User: This site poses a mixed chemical problem. Acidic residues (Asp23, Asp25, Asp64, Asp95) lie around a nonpolar patch that includes Met45, Val47, Ala60 and Leu61, so a binder has to satisfy charge and cover grease at once. The target is a YbjN domain-containing protein from an uncultured Agathobaculum species, possibly just one domain of it.
Target sequence: MQYSDQIANAIMAYLTEQGWVYDADMVHGTIAVEADLSCRLGSAMVVYQVQEEGFLCYTALPVDAAPAVRAQVGEYLHRANFGLPRGNFEFSYDDGSVQYKTGFDCPDGVPTPKQLEDSLAIGLTVVDHYGDGLLNMIGTGETLAQKLITELDRVEA
The binder is a nanobody, numbered sequentially along its chain.
Starting binder sequence: QVQLQESGGGTVQPGGSLKLSCSAAPELTLSTRNTGWFRQAPGQEREFVAGIKWLSGSIYYADSVKGRFTISRDNAMNAVYLQMNSVKAEDTAVYYCAAVLLIPPIKYEDDYLYWGQGTQVTVSS

The two are predicted to dock like this:
């Protein structure tokens, strides 16, 4: 996969400047950093996929939904996505993994300072907001209807 | 440049056991990557055997090996293992170790970016 060395170097320089320790794969243009969360998930991995004229930023969560709960997790995440101004949750029904995805275009070179700040902040903020509800959907024996009502009311309050 | 190296292959009798190892170069940290084992018998396509998702710790097995094989990881040794028990003739294949920085799902070979050279396992009477 081809990707922009300029964009990759700008991301790594930003992470270094901000004091982050990161892991980079320069063969494929991926950069990862572990970030703390305020919600009960505790932490997430922020993963950059650098492209030729931009980059994707994933906030990957340390949970997998078991097959029995994937339908309710999918419903929860689908409802959480409605109206988000940038990015969306992605959910794999094949293995139960959850991540938040954003994308940034840099057609004339490197990311702007705002794009670099947003690359960490957007996904972490959204995951912090919905993370406890996600864990409740994964880990309890409550009925689907009760779980959705409780968690969506709590988050929207 | 080879960044993953399998070892432990060889000949084993049906019903026997064998342990495969996969070591990664220091710059390829397995504790922050999804890792998996695939296998390919002559004339067949490469198929998924087992995998570990690094972030969640979840482990997955192909139906054909579930209950007989165990995947594990040793972060200090930067290695992943495949314990093969109760082996059958159909387990005869070249076994490959693979790794990727965060691409779900874990079951498809197209999702993996780093591959070892492979180690031969032969199950024979």
């Amino acid at each position: 996969m081809q990707y922009s060395d300029q964009i990759a170097n700008a991301i790594m320089a930003y992470l270094t400047e901000q004091g982050w320790v990161y892991d980079a794969d320069m063969v494929h243009g991926t950069i990862a950093v572990e970030a703390d969360l305020s919600c009960r998930l505790g932490s997430a991995m922020v993963v950059y996929q650098v492209q030729e004229e931009g980059f994707l930023c994933y906030t990957a969560l340390p949970v997998d939904a078991a097959p029995a709960v994937r339908a309710q997790v999918g419903e929860y995440l689908h409802r959480a996505n409605f109206g988000l101004p940038r990015g969306n949750f992605e959910f794999s029904y094949d293995d139960g993994s959850v991540q938040y995805k954003t994308g940034f275009d840099c057609p004339d070179g490197v990311p702007t300072p705002k794009q670099l700040e947003d690359s960490l902040a957007i996904g972490l903020t959204v995951v912090d907001h919905y993370g406890d509800g996600l864990l409740n959907m994964i880990g309890t024996g409550e009925t689907l209807a009760q779980k959705l009502i409780t968690e969506l009311d709590r988050v929207e309050a | 440049q080879v960044q993953l190296q399998e070892s432990g292959g060889g000949t084993v009798q049906p019903g026997g056991s064998l342990k495969l190892s996969c070591s990664a170069a220091p710059e390829l940290t397995l504790s922050t990557r999804n890792t998996g084992w695939f296998r390919q018998a002559p004339g067949q396509e490469r198929e998924f055997v087992a995998g570990i998702k690094w972030l969640s710790g979840s482990i997955y097995y192909a139906d054909s090996v579930k209950g007989r094989f165990t995947i594990s990881r040793d972060n200090a040794m930067n290695a992943v293992y495949l314990q093969m028990n109760s082996v059958k003739a159909e387990d005869t294949a070249v076994y490959y170790c693979a790794a990727v920085l965060l691409i779900p799902p874990i079951k498809y070979e197209d999702d993996y970016l780093y591959w070892g050279q492979g180690t031969q396992v032969t199950v024979s009477s």
Take the changes in turn, each against the running best. First, should Trp54Asn be avoided?

Model: A caution before that: every structure and binding effect here is calculated, and none has been measured. Not necessarily; predicted binding is about the same, and the running best stays as it is. Trp54, in the binder's second loop, packs against target Met45, while Asn54 only grazes it. That contact probably contributes little.

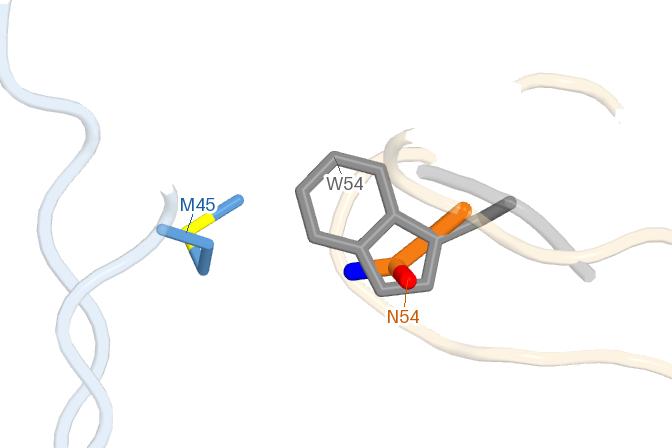
Trp54Asn beside target Met45, with the old side chain in gray, the new one in orange and the target in blue. Each close-up shows one of several predicted models, with close polar atoms joined by dashes; the text goes by what most predictions agree on, which may be fewer bonds.

User: What's the verdict on Lys53Gln, Tyr108Asn, Leu113Lys and Tyr114Ser together?

Model: Unfavourable, with weaker predicted binding, so none is kept. In the running best, Lys53 forms salt bridges with target Asp64 and Asp95. In the third loop, Leu113 packs on His28, Tyr114 hydrogen-bonds to Asp25, and Tyr108 lightly touches Asp94. The variant yields no dependable model of the complex, so its new contacts can't be read. Neutral Gln53 cannot form those salt bridges, which may be part of the loss, but the four changes aren't separated.

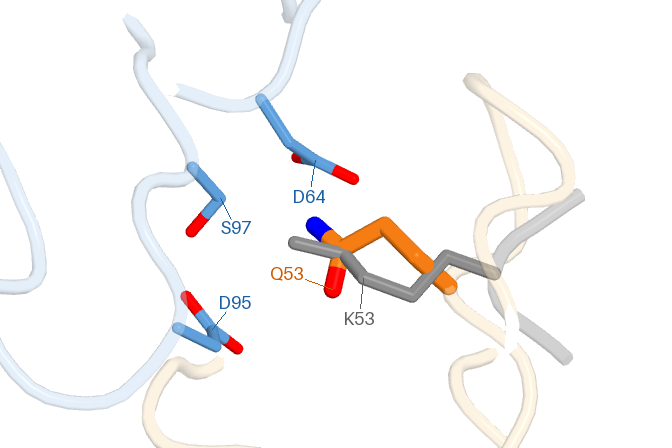
Lys53Gln near target residues Asp64, Asp95 and Ser97.

User: Thr32Asn with Ser56Phe: what is the expected outcome relative to the running best?

Model: Likely impaired, and the running best stands. Thr32, in the first loop, hydrogen-bonds to target Asp23. Ser56, in the second, hydrogen-bonds to Asp64 and packs on Val63. The variant's binding arrangement can't be modelled reliably. Phe56 has no polar group to offer Asp64, a plausible cost, though Asn32 may contribute too.

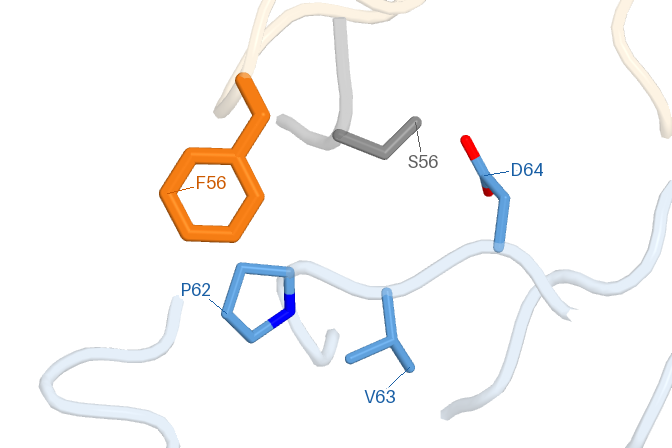
Ser56Phe near target residues Pro62, Val63 and Asp64.

User: Evaluate Leu102Gln plus Leu113Ser: better binder, worse binder, or equivalent?

Model: Better binder, by prediction, and both changes carry forward. Ser113 replaces Leu113's packing on target His28 with hydrogen bonds to Asp25 and His28, and also packs on Val27. Gln102 makes only light contact, as Leu102 did. Nearby, Arg33 gains a hydrogen bond to the backbone of Ala24, while Tyr114 loses its packing on His28. A small polar side chain plausibly suits this polar corner, but the pair was only tried together.

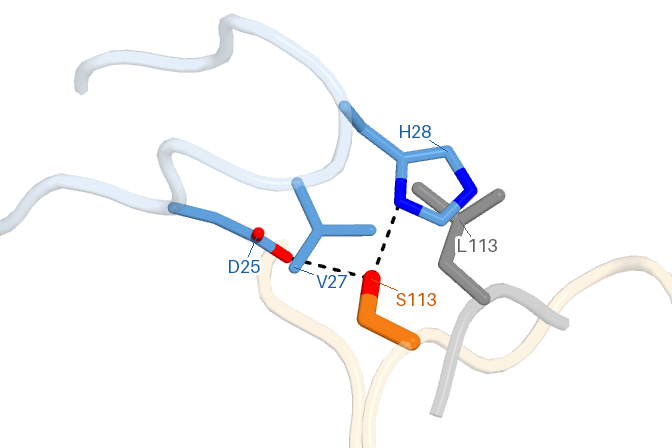
Leu113Ser near target residues Asp25, Val27 and His28.

User: Do Thr29Val, Leu55Phe, Gln102Leu and Ile103Val disrupt the binder's association with the target?

Model: No, association is predicted to be promoted, and all four are kept, which returns position 102 to leucine. Leu55 packs on target Met45, Ala60, Leu61 and Pro62; Phe55 keeps all of these and adds Glu34 and Ala44. Val103 still packs on Val47 and Ala60 but gives up Tyr58. Leu102 touches the target lightly, and residue 29 has no steady contact before or after. The larger ring at 55 probably covers more nonpolar surface, though the gain belongs to the set.

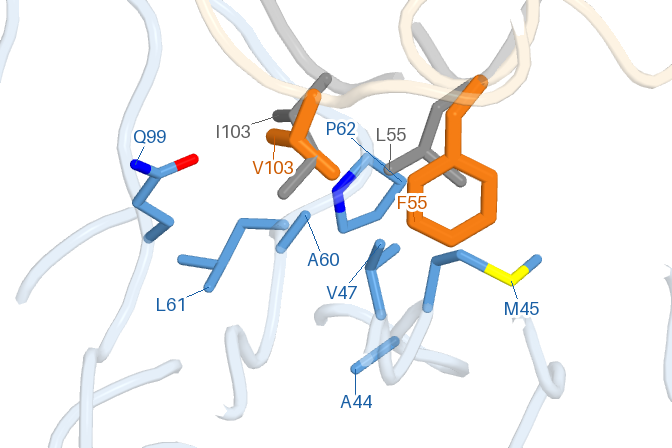
Leu55Phe and Ile103Val over target residues Ala44, Met45, Val47, Ala60, Leu61, Pro62 and Gln99.

User: Now Phe55Tyr, Ser58Leu, Leu102Tyr and Tyr112Arg. Are they expected to be affinity-enhancing or affinity-reducing?

Model: Expected to be reducing, by a large margin, so the running best is unchanged. It has Phe55 spread over the patch around target Met45, and Ser58 hydrogen-bonded to Asp64. Leu102 and Tyr112 touch the target only lightly. No trustworthy pose emerges for the variant. Leu58 cannot replace the serine's hydrogen bond, which may hurt, but nothing here isolates it from the other three changes.

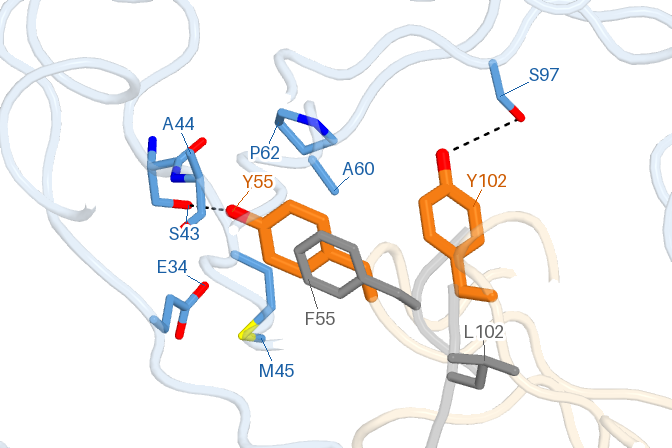
Phe55Tyr and Leu102Tyr near target residues Glu34, Ser43, Ala44, Met45, Ala60, Pro62 and Ser97.

User: Should Ser56Asn with Pro104Trp be avoided?

Model: Yes, predicted binding drops sharply, and neither change is kept. Ser56 packs on target Val63 and hydrogen-bonds to Asp64, whereas Pro104, in the third loop, has no steady contact to lose. The model of the variant is too uncertain to interpret. Asparagine can also hydrogen-bond, so the old contacts don't explain the size of the loss or say which change causes it.

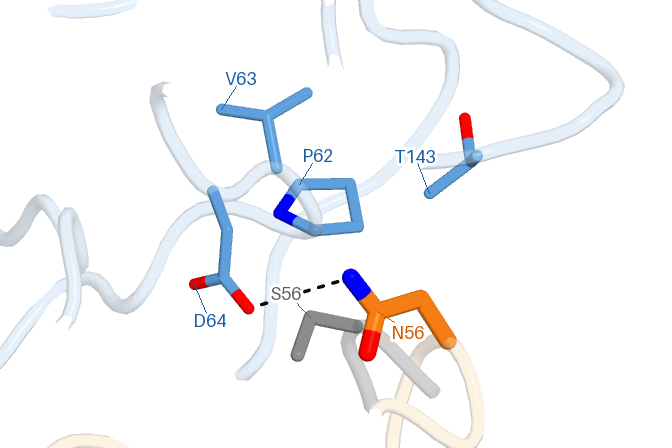
Ser56Asn near target residues Pro62, Val63, Asp64 and Thr143.

User: What's the verdict on Phe55His, Leu101Phe, Val103Pro and Tyr114Met?

Model: Unfavourable, with much weaker predicted binding; the running best remains. There, Phe55 covers the nonpolar patch, and Leu101 packs on target Asp23, Ala24, Asp25 and Ala32 while its backbone hydrogen-bonds to Thr30. Val103 packs on Val47 and Ala60, and Tyr114 lightly touches Asp25. The variant has no well-defined pose. Histidine is more polar than phenylalanine and may suit the patch less well, but the four changes share the blame.

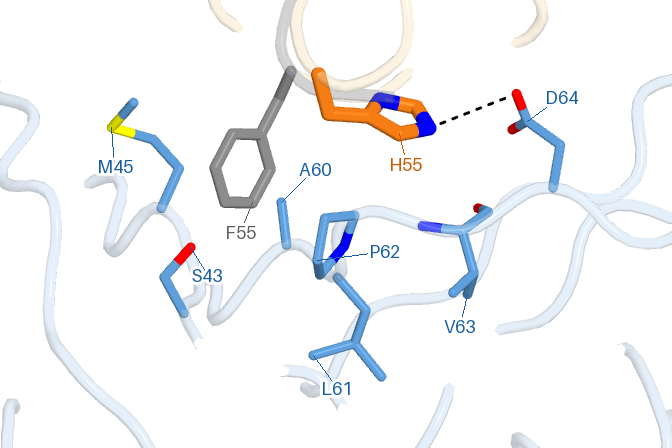
Phe55His near target residues Ser43, Met45, Ala60, Leu61, Pro62, Val63 and Asp64.

User: And the expected outcome of Lys53Thr, Phe55Trp, Leu101Phe and Pro104Ser?

Model: Likely impaired, and severely, relative to the running best, which is retained. Lys53 has its salt bridges to target Asp64 and Asp95, Phe55 its nonpolar patch, and Leu101 its packing from Asp23 to Ala32; Pro104 has no steady contact. The variant's pose is unresolved. Thr53 carries no charge to answer the two aspartates, a likely cost, but Trp55, Phe101 and Ser104 can't be judged separately.

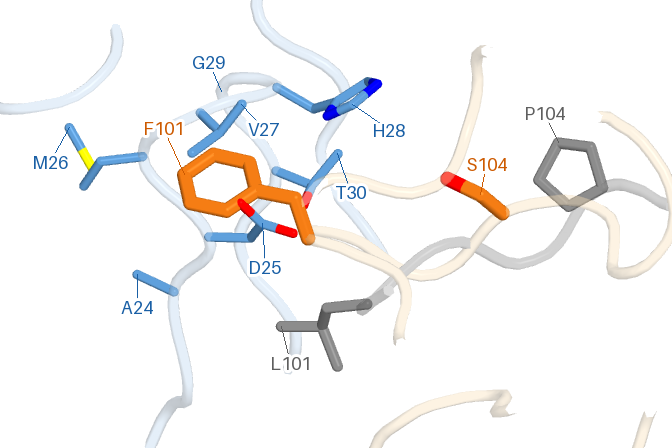
Leu101Phe and Pro104Ser, laid onto the earlier design's pose, near target residues Ala24, Asp25, Met26, Val27, His28, Gly29 and Thr30.

User: Evaluate Val100Tyr alone: better, worse, or equivalent?

Model: Much the worse binder, by prediction, so valine stays. Val100 only brushes target Asp25, and Tyr100 has no steady contact. The larger effect is next door, where Leu101 loses its packing on Asp23, Ala24 and Ala32. Elsewhere, Tyr114 gains a hydrogen bond to Asp25, Ser56 packs on Pro62, and Leu102 packs on Val47, evidently without compensating. The bulk of tyrosine may push its neighbour out of place.

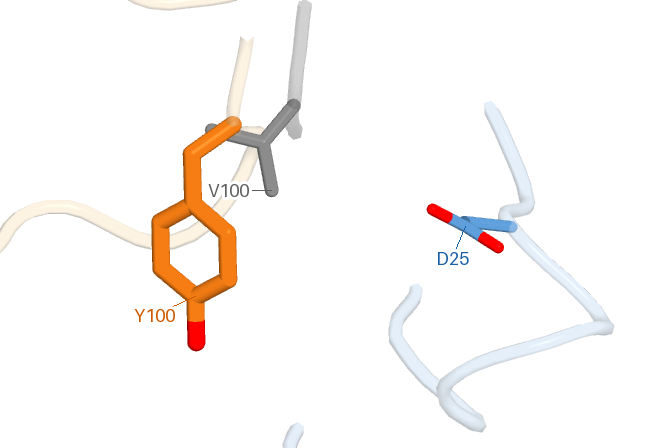
Val100Tyr near target Asp25.

User: Do Phe55Met and Pro105Tyr disrupt association?

Model: Yes, association is predicted to be strongly disrupted, and the running best holds. Phe55 packs on target Glu34, Ala44, Met45, Ala60, Leu61 and Pro62; Pro105 just touches Ser92 and Asp95. The variant gives no clear pose. Methionine is nonpolar too but lacks the aromatic ring, which may matter here. Tyr105 could equally be responsible.

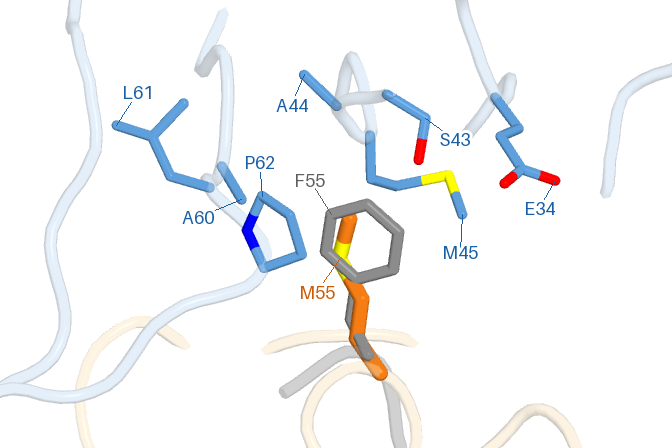
Phe55Met near target residues Glu34, Ser43, Ala44, Met45, Ala60, Leu61 and Pro62.

User: Is Tyr60Gly expected to enhance or reduce affinity?

Model: Expected to be reducing, so Tyr60 is kept. Its side chain hydrogen-bonds to target Asp64 and to the backbone of Asp95, and packs on Asp95. Gly60 makes no steady contact, and Phe55 also loses its packing on Ala60. This is a single change, and the likely reason is simple: glycine has no side chain to make those contacts.

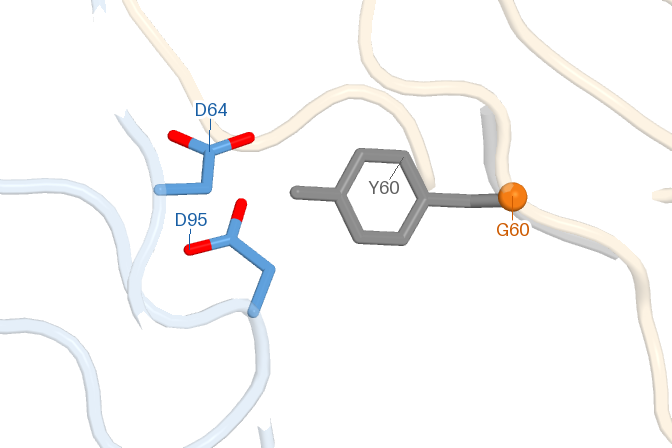
Tyr60Gly near target residues Asp64 and Asp95.

User: Should Pro104Lys be avoided?

Model: No, it's predicted to boost binding by a large margin, and it becomes part of the running best. Lys104 itself has no steady contact, as was true of Pro104, but the pose shifts. Val29 now packs on target Asp23, and Thr32 on Asp23 and Ala32. In exchange, Trp54 loses Met45, Phe55 loses Ala60, and Tyr60 loses its hydrogen bond to Asp64. The contacts don't fully account for so large a gain; a positive charge facing an acidic site may help from a distance.

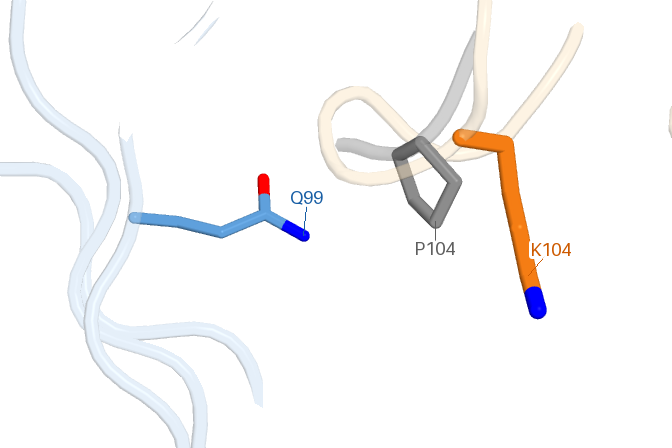
Pro104Lys near target Gln99.

User: What's the verdict on Val103Ile?

Model: Neutral: predicted binding is about the same, and valine stays. Both residues pack on target Val47, Tyr58 and Gln99, and both hydrogen-bond to Gln99 through their own backbone. Two nonpolar side chains of similar size seem interchangeable here.

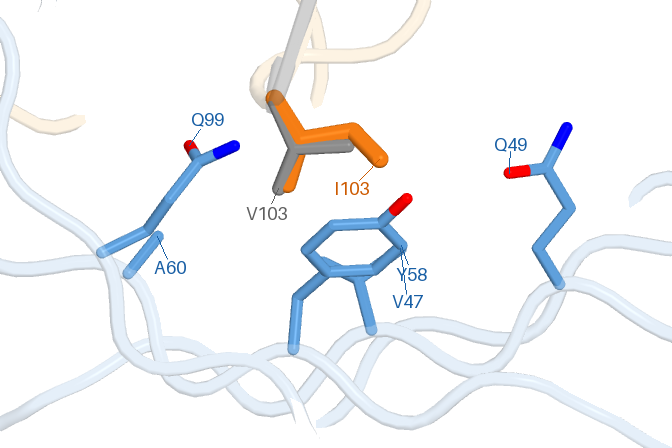
Val103Ile near target residues Val47, Gln49, Tyr58, Ala60 and Gln99.

User: And the expected outcome of Leu101Tyr with Tyr108Phe?

Model: Likely impaired relative to the running best, so neither is adopted. Tyr101 keeps leucine's packing on target Thr30 and Val47 and adds a hydrogen bond to Gln49, while Phe108 newly packs on Asp94. The one recorded loss is Lys53's hydrogen bond to Ser97. The contacts therefore don't explain the result well, and more of them doesn't mean stronger predicted binding.

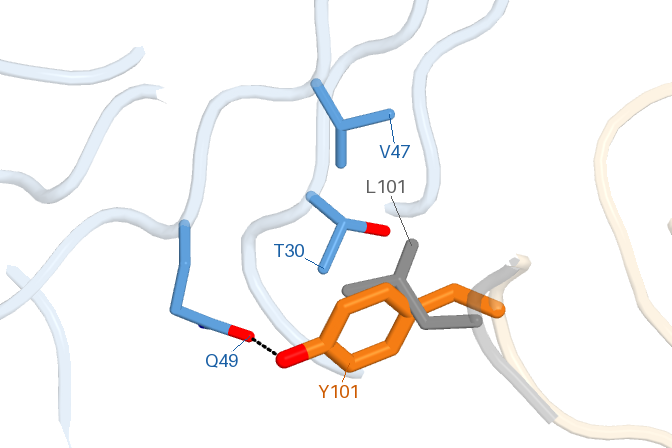
Leu101Tyr near target residues Thr30, Val47 and Gln49.

User: Which design stands at the end?

Model: The one that took up Pro104Lys. Relative to the start it carries Thr29Val, Leu55Phe, Ile103Val, Pro104Lys and Leu113Ser, and its binding is predicted to be far stronger.
Final binder sequence: QVQLQESGGGTVQPGGSLKLSCSAAPELVLSTRNTGWFRQAPGQEREFVAGIKWFSGSIYYADSVKGRFTISRDNAMNAVYLQMNSVKAEDTAVYYCAAVLLVKPIKYEDDYSYWGQGTQVTVSS

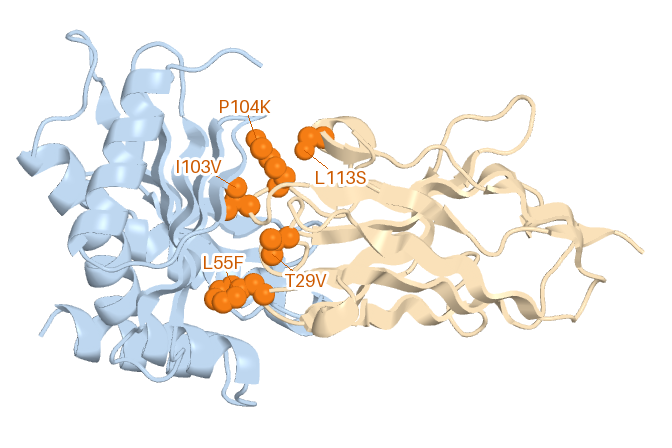
The whole final complex, with the target in pale blue, the binder in pale orange and the side chains that differ from the start as orange spheres.

User: So what does this target want from a binder?

Model: The predictions favor positive charge facing the acidic residues. Arg33 pairs with target Asp23 and Asp25, and Lys53 with Asp64 and Asp95; both variants that neutralize Lys53 do worse, though always alongside other changes. Lys104 helps greatly on its own, without a steady contact.

The nonpolar patch around Met45 favors a large, nonpolar aromatic at 55. Phenylalanine arrives in a winning set, and Tyr, His, Trp and Met all appear in losing ones, so the preference is suggestive, not proven. Position 103 accepts Val or Ile, and Leu101 is best left alone.

Near Asp64, small polar Ser56 and Ser58 look worth keeping, and Tyr60 has the clearest support, since removing its side chain alone weakens predicted binding. Ser113 seems to suit the corner by Asp25 and His28, again with the caveat that it came with another change. Position 54 is tolerant, at least of asparagine in the starting design. What to avoid is bulk at 100, loss of charge at 53, and loss of the side chain at 60.